Biochemist: The target is a bacterial cyclophilin TM1367-like domain-containing protein.

Target sequence: MIEPGKLVRVKIGDLTLNAELYRSDAAEDFWESLPQSGTVNRWGQEVYAAIPLQLEPTAEDREVVFVGELAYWPPGSALCVFWGPTPASRSPEEIRAASKVIPLGRLRIVPTPDLDSSQAGDTITVERAE

Starting nanobody sequence: QVQLVESGGGLVQAGGSLRLSCAASGRTISNFEMAWFRQAPGKEREFVAAVFVTGVPVYADSVKGRFTISRDNAKNTVFLQMNSLKPEDTAVYYCAAARNRPSSNYGGRPDYWGQGTQVTVSS

All structures and binding outcomes here are computed predictions, with nothing measured.

Is E33P/G107F an upgrade?

Structural biologist: No, it is predicted to be a large downgrade. In CDR1, E33 rests against target W43 and Y48 and hydrogen-bonds to Y48. Proline cannot make that side-chain bond and keeps only W43, while the binder's framework F47 loses its own W43 contact. In CDR3, F107 merely grazes the target, much as glycine does. Either replacement could be responsible.

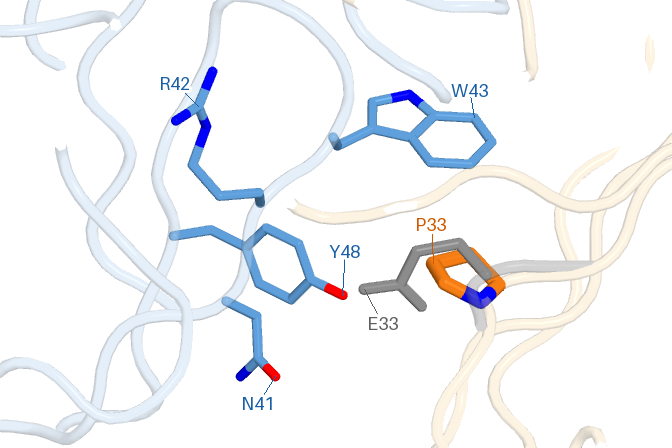
E33P is shown with target N41, R42, W43 and Y48, the old side chain in gray, the new in orange and the target residues in blue. Dashes in these pictures mark polar contacts in a single prediction; some don't hold up in repeat predictions, and the text doesn't count them.

Biochemist: Should V58L go into the affinity-maturation round?

Structural biologist: No; it seems to undermine predicted binding severely. V58 in CDR2 sits against target W73 and A98, and with leucine the binder cannot be placed reliably. Both residues are hydrophobic, so the likely problem is fit: leucine reaches farther and branches differently.

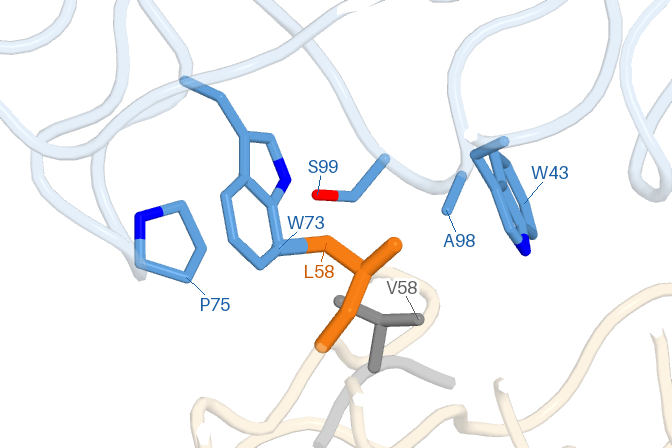
V58L is shown with target W43, W73, P75, A98 and S99.

Biochemist: How does the G107F/G108Y candidate stack up against the running best on binding?

Structural biologist: Far behind it in the predictions. These CDR3 glycines only skim the target, whereas F107 lies against target P85, S91 and P92, and Y108 against G44 and P85 through P87. But binder E33 loses its packing with target Y48, and binder F47 and A50 lose target W43. The rings may gain their contacts by unsettling the rest of the interface.

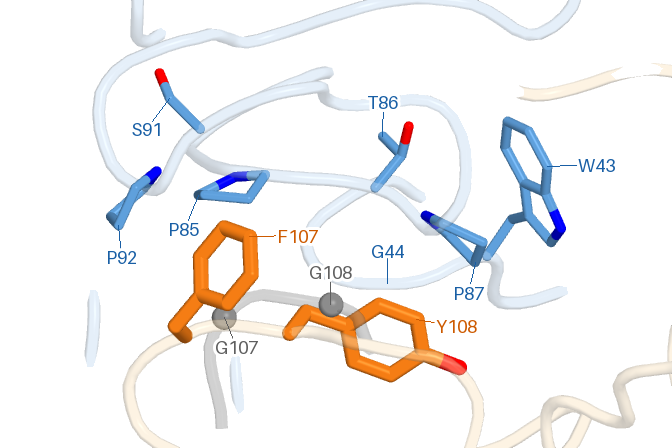
G107F/G108Y is shown with target W43, G44, P85, T86, P87, S91 and P92.

Biochemist: Is F32Y/E33D an upgrade?

Structural biologist: No, a steep predicted downgrade. CDR1 position 32 makes no lasting target contact with either ring. D33 retains the contact with target W43 and the hydrogen bond to Y48 but stops packing against Y48, and binder F47 loses W43. Aspartate preserves the charge, so its shorter reach may matter, though F32Y could also contribute.

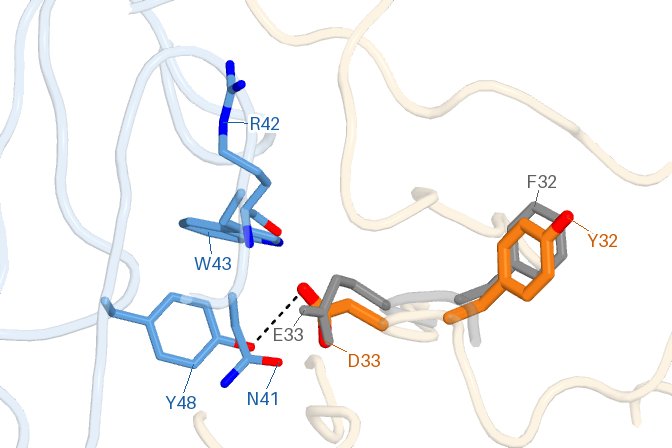
F32Y/E33D is shown with target N41, R42, W43 and Y48.

Biochemist: Should V56T/A98W go into the maturation round?

Structural biologist: No; modelled binding falls sharply. V56 in CDR2 meets target W73 and P75, while the binder's A98 in CDR3 brushes target P87. The candidate has no dependable binding arrangement. Threonine brings a hydroxyl to a nonpolar patch and tryptophan adds considerable bulk, so either might interfere.

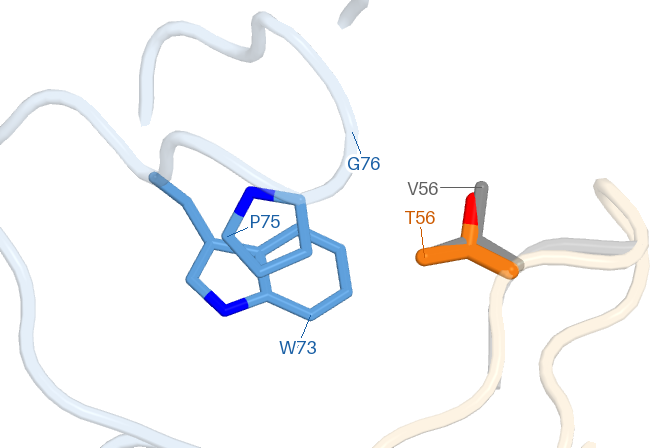
V56T is shown with target W73, P75 and G76.

Biochemist: How does T54Y/R101F compare with the running best?

Structural biologist: It is predicted to fall far behind. T54 in CDR2 lightly touches target N41 and Y48, and R101 in CDR3 has no consistent partner. With both made aromatic, the binder's placement becomes uncertain, leaving no new contacts to explain the drop.

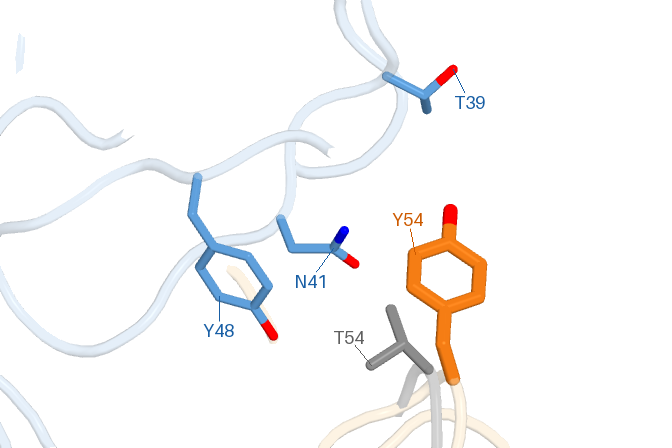
T54Y is shown with target T39, N41 and Y48.

Biochemist: Is Y106P/P110H an upgrade?

Structural biologist: Yes, a predicted upgrade, and it becomes the running best. In CDR3, neither residue at 106 steadily engages the target, and H110 lies against target P87 just as proline does. The differences appear elsewhere. Binder E33 gives up target Y48 and gains a hydrogen bond to W43, while target P87 gains binder A98 and loses framework F37. Proline restricts the backbone, so adding one and removing another may reshape the loop, but neither replacement can be credited alone.

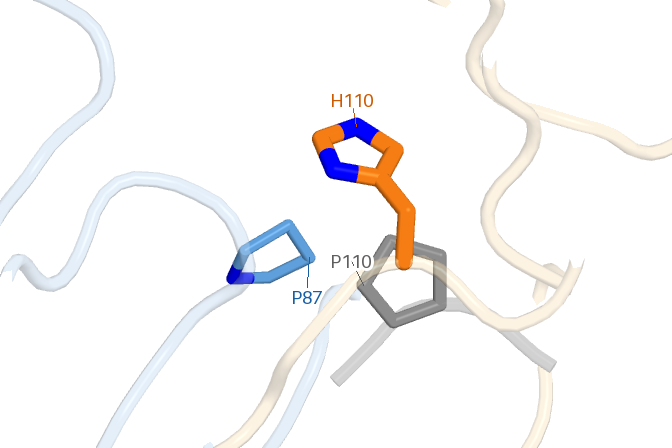
P110H is shown with target P87.

Biochemist: Should R109G go into the maturation round?

Structural biologist: Yes; it seems to boost predicted binding, so it is carried forward. R109 in CDR3 has no stable hold on the target, whereas G109 forms a backbone-to-backbone hydrogen bond with target T86. Glycine's flexibility and lack of a side chain probably let the two main chains meet.

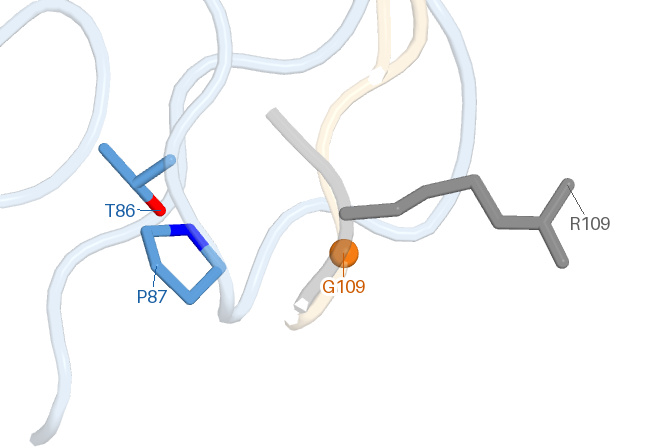
R109G is shown with target T86 and P87.

Biochemist: How does V58T/G109H stack up against that running best?

Structural biologist: Far behind it, as computed. T58, similar in shape to valine, still meets target W73. H109 loses the backbone bond and only skims target T86 and P87, and binder P102 comes away from target R42. The missing bond is a plausible cause, though a polar group at 58 may also cost something.

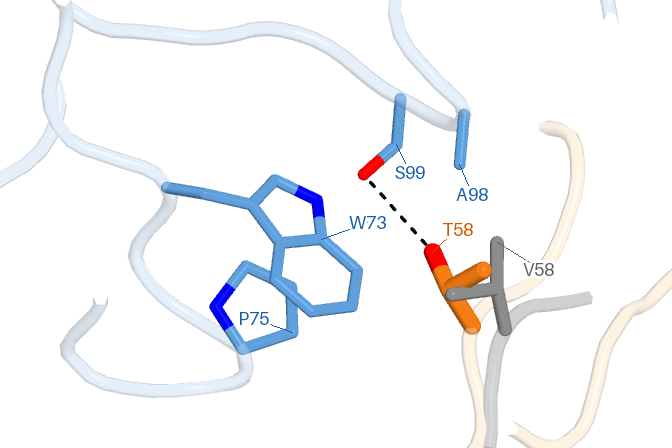
V58T is shown with target W73, P75, A98 and S99.

Biochemist: Is R99D/P102G an upgrade?

Structural biologist: Yes, an upgrade in the predictions, and both CDR3 replacements join the running best. Position 99 only brushes target R42 before and after. P102 rests against R42, whereas G102 just grazes it and target G44, so the contacts don't explain the gain. Removing a positive charge near R42 might help, as might freeing the loop.

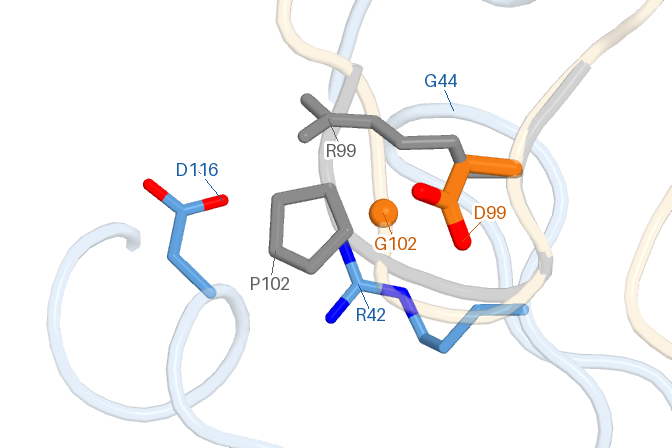
R99D/P102G is shown with target R42, G44 and D116.

Biochemist: Does E33D/G109F belong in the maturation round?

Structural biologist: No; it is expected to weaken binding greatly. Binder E33 touches and hydrogen-bonds to target W43, and binder G109 bonds to the backbone of target T86. No trustworthy complex emerges with both replaced. A shorter acid and a bulky ring could each disrupt one of those anchors.

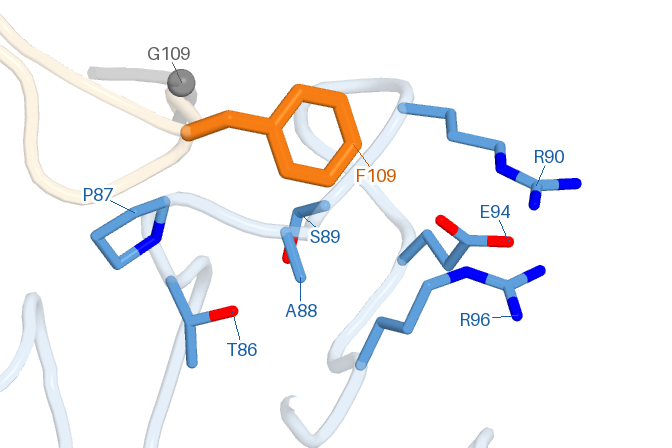
G109F, overlaid on the earlier design's pose, is shown with target T86, P87, A88, S89 and R90.

Biochemist: Where does A98P/D99K stand against the running best?

Structural biologist: Far behind on predicted binding. The binder's A98 sits against target P87, with binder D99 at the edge of target R42, and the candidate's docking is unresolved. Proline might distort the base of CDR3, and lysine puts a positive charge back near R42, but their effects cannot be separated.

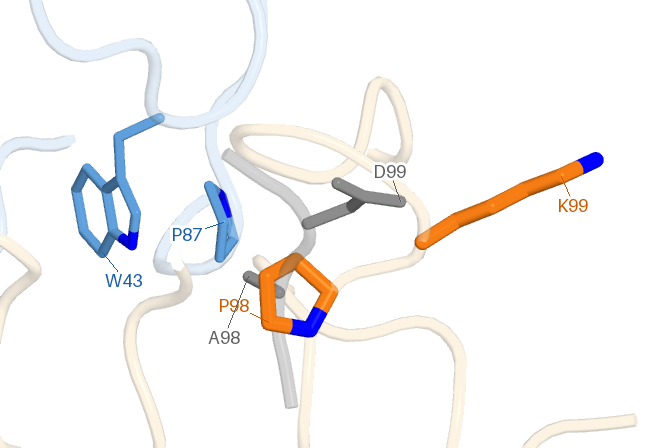
A98P/D99K, overlaid on the earlier design's pose, is shown with target W43 and P87.

Biochemist: Is T54V/G109D an upgrade?

Structural biologist: No, a predicted downgrade. V54 turns threonine's glancing contact with target Y48 into closer nonpolar packing. However, D109 loses the backbone bond to target T86 and only grazes P87, while binder V56 loses its contact with target G76. Those losses may outweigh anything valine adds.

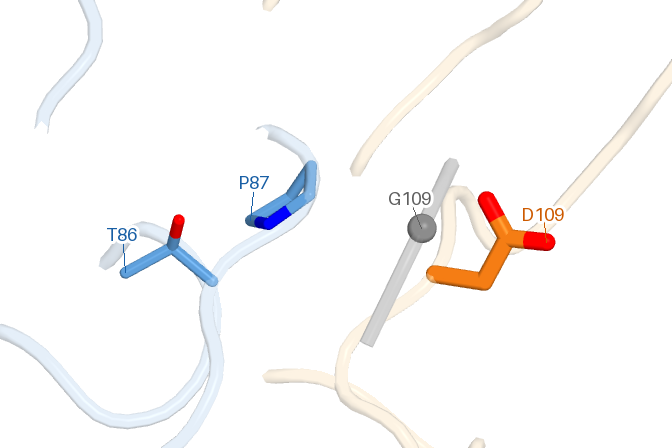
G109D is shown with target T86 and P87.

Biochemist: Should V56L/D99W go into the maturation round?

Structural biologist: No; it seems to undermine modelled binding. L56 keeps valine's contacts with target W73 and P75 but drops G76. W99, for all its size, makes only the same faint contact with target R42 as aspartate. Valine may fit its patch better, though the tryptophan could share the blame.

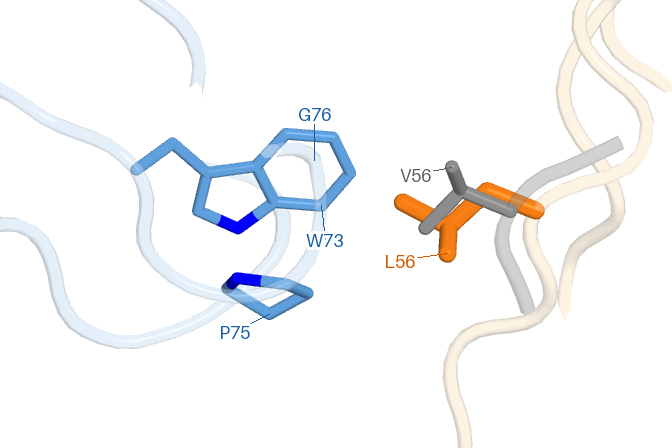
V56L is shown with target W73, P75 and G76.

Biochemist: How does D99N stack up against the running best?

Structural biologist: Roughly level in the predictions, so D99 stays. Both side chains only brush target R42. Asparagine is similar in size but neutral, which suggests that a negative charge is unnecessary here.

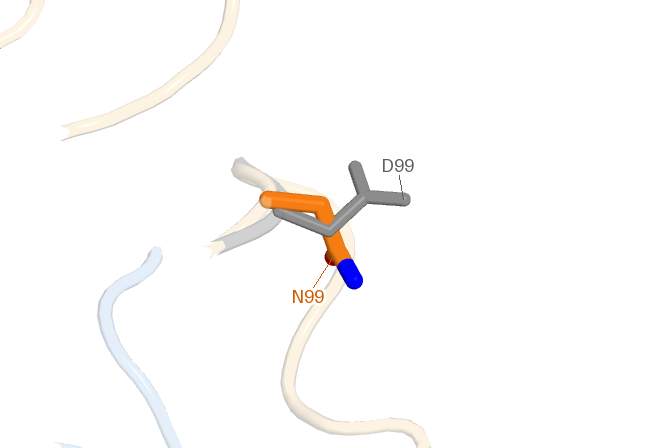
D99N is shown with no target residue close enough to be drawn.

Biochemist: Is G109D by itself an upgrade?

Structural biologist: No, a computed downgrade. Aspartate loses the backbone hydrogen bond to target T86, leaving only light contact with T86 and P87. With nothing else changed, this supports the inference that the bond depends on glycine: arginine and histidine also fail to make it.

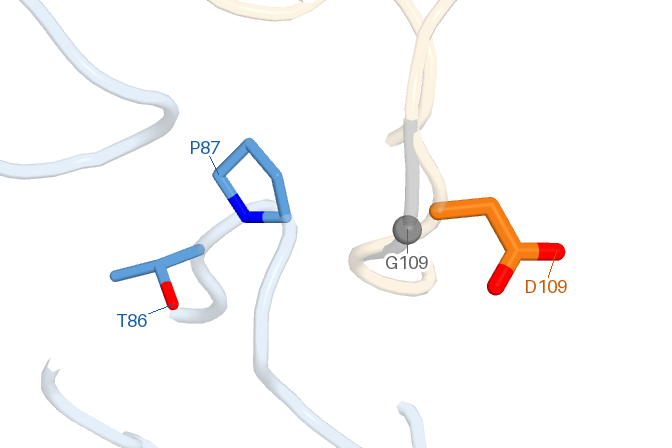
G109D is shown with target T86 and P87.

Biochemist: Which design is best overall?

Structural biologist: The one carrying R99D/P102G/Y106P/R109G/P110H. It is predicted to bind far better than the starting nanobody, and its interface is modelled with confidence.

Final sequence: QVQLVESGGGLVQAGGSLRLSCAASGRTISNFEMAWFRQAPGKEREFVAAVFVTGVPVYADSVKGRFTISRDNAKNTVFLQMNSLKPEDTAVYYCAAADNRGSSNPGGGHDYWGQGTQVTVSS

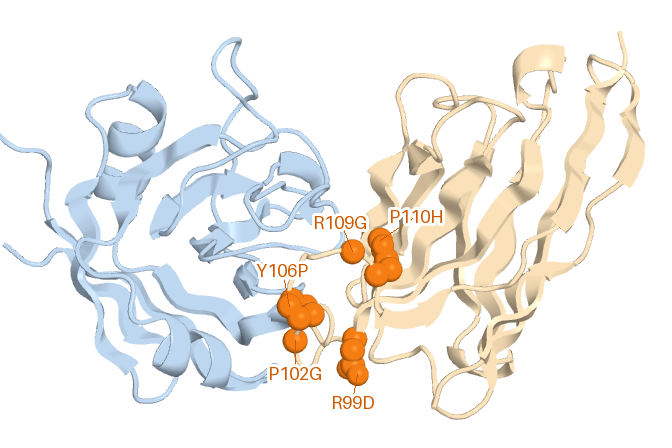
The final complex is shown with the target in pale blue, the binder in pale orange and the side chains that differ from the start as orange spheres.

Biochemist: What does this target want from a binder?

Structural biologist: The predictions favor nonpolar CDR2 side chains against its aromatic surface. Binder F52 covers target W43, Y48, W73 and A98, while compact valines at 56 and 58 meet W73, with V56 also reaching target P75 and G76. Polar anchors accompany them: binder E33 hydrogen-bonds to target W43, and binder N100 to target N41 and the R42 backbone. F52 and N100 are never varied, so their importance is inferred from contacts alone.

Along the target's T86 and P87, the predictions favor glycine at binder 109 for the backbone bond, with binder A98 and H110 against the proline ring. Binder 99 accepts aspartate or asparagine, and binder G102 and P106 may help shape CDR3, though each arrives with another replacement.

They disfavor leucine at binder 58 and every side chain tried at 109. With less certainty, because the replacements come in pairs, they also argue against shortening E33, making V56 larger or polar, and loading CDR3 with phenylalanine, tyrosine or tryptophan, even where the rings add contacts.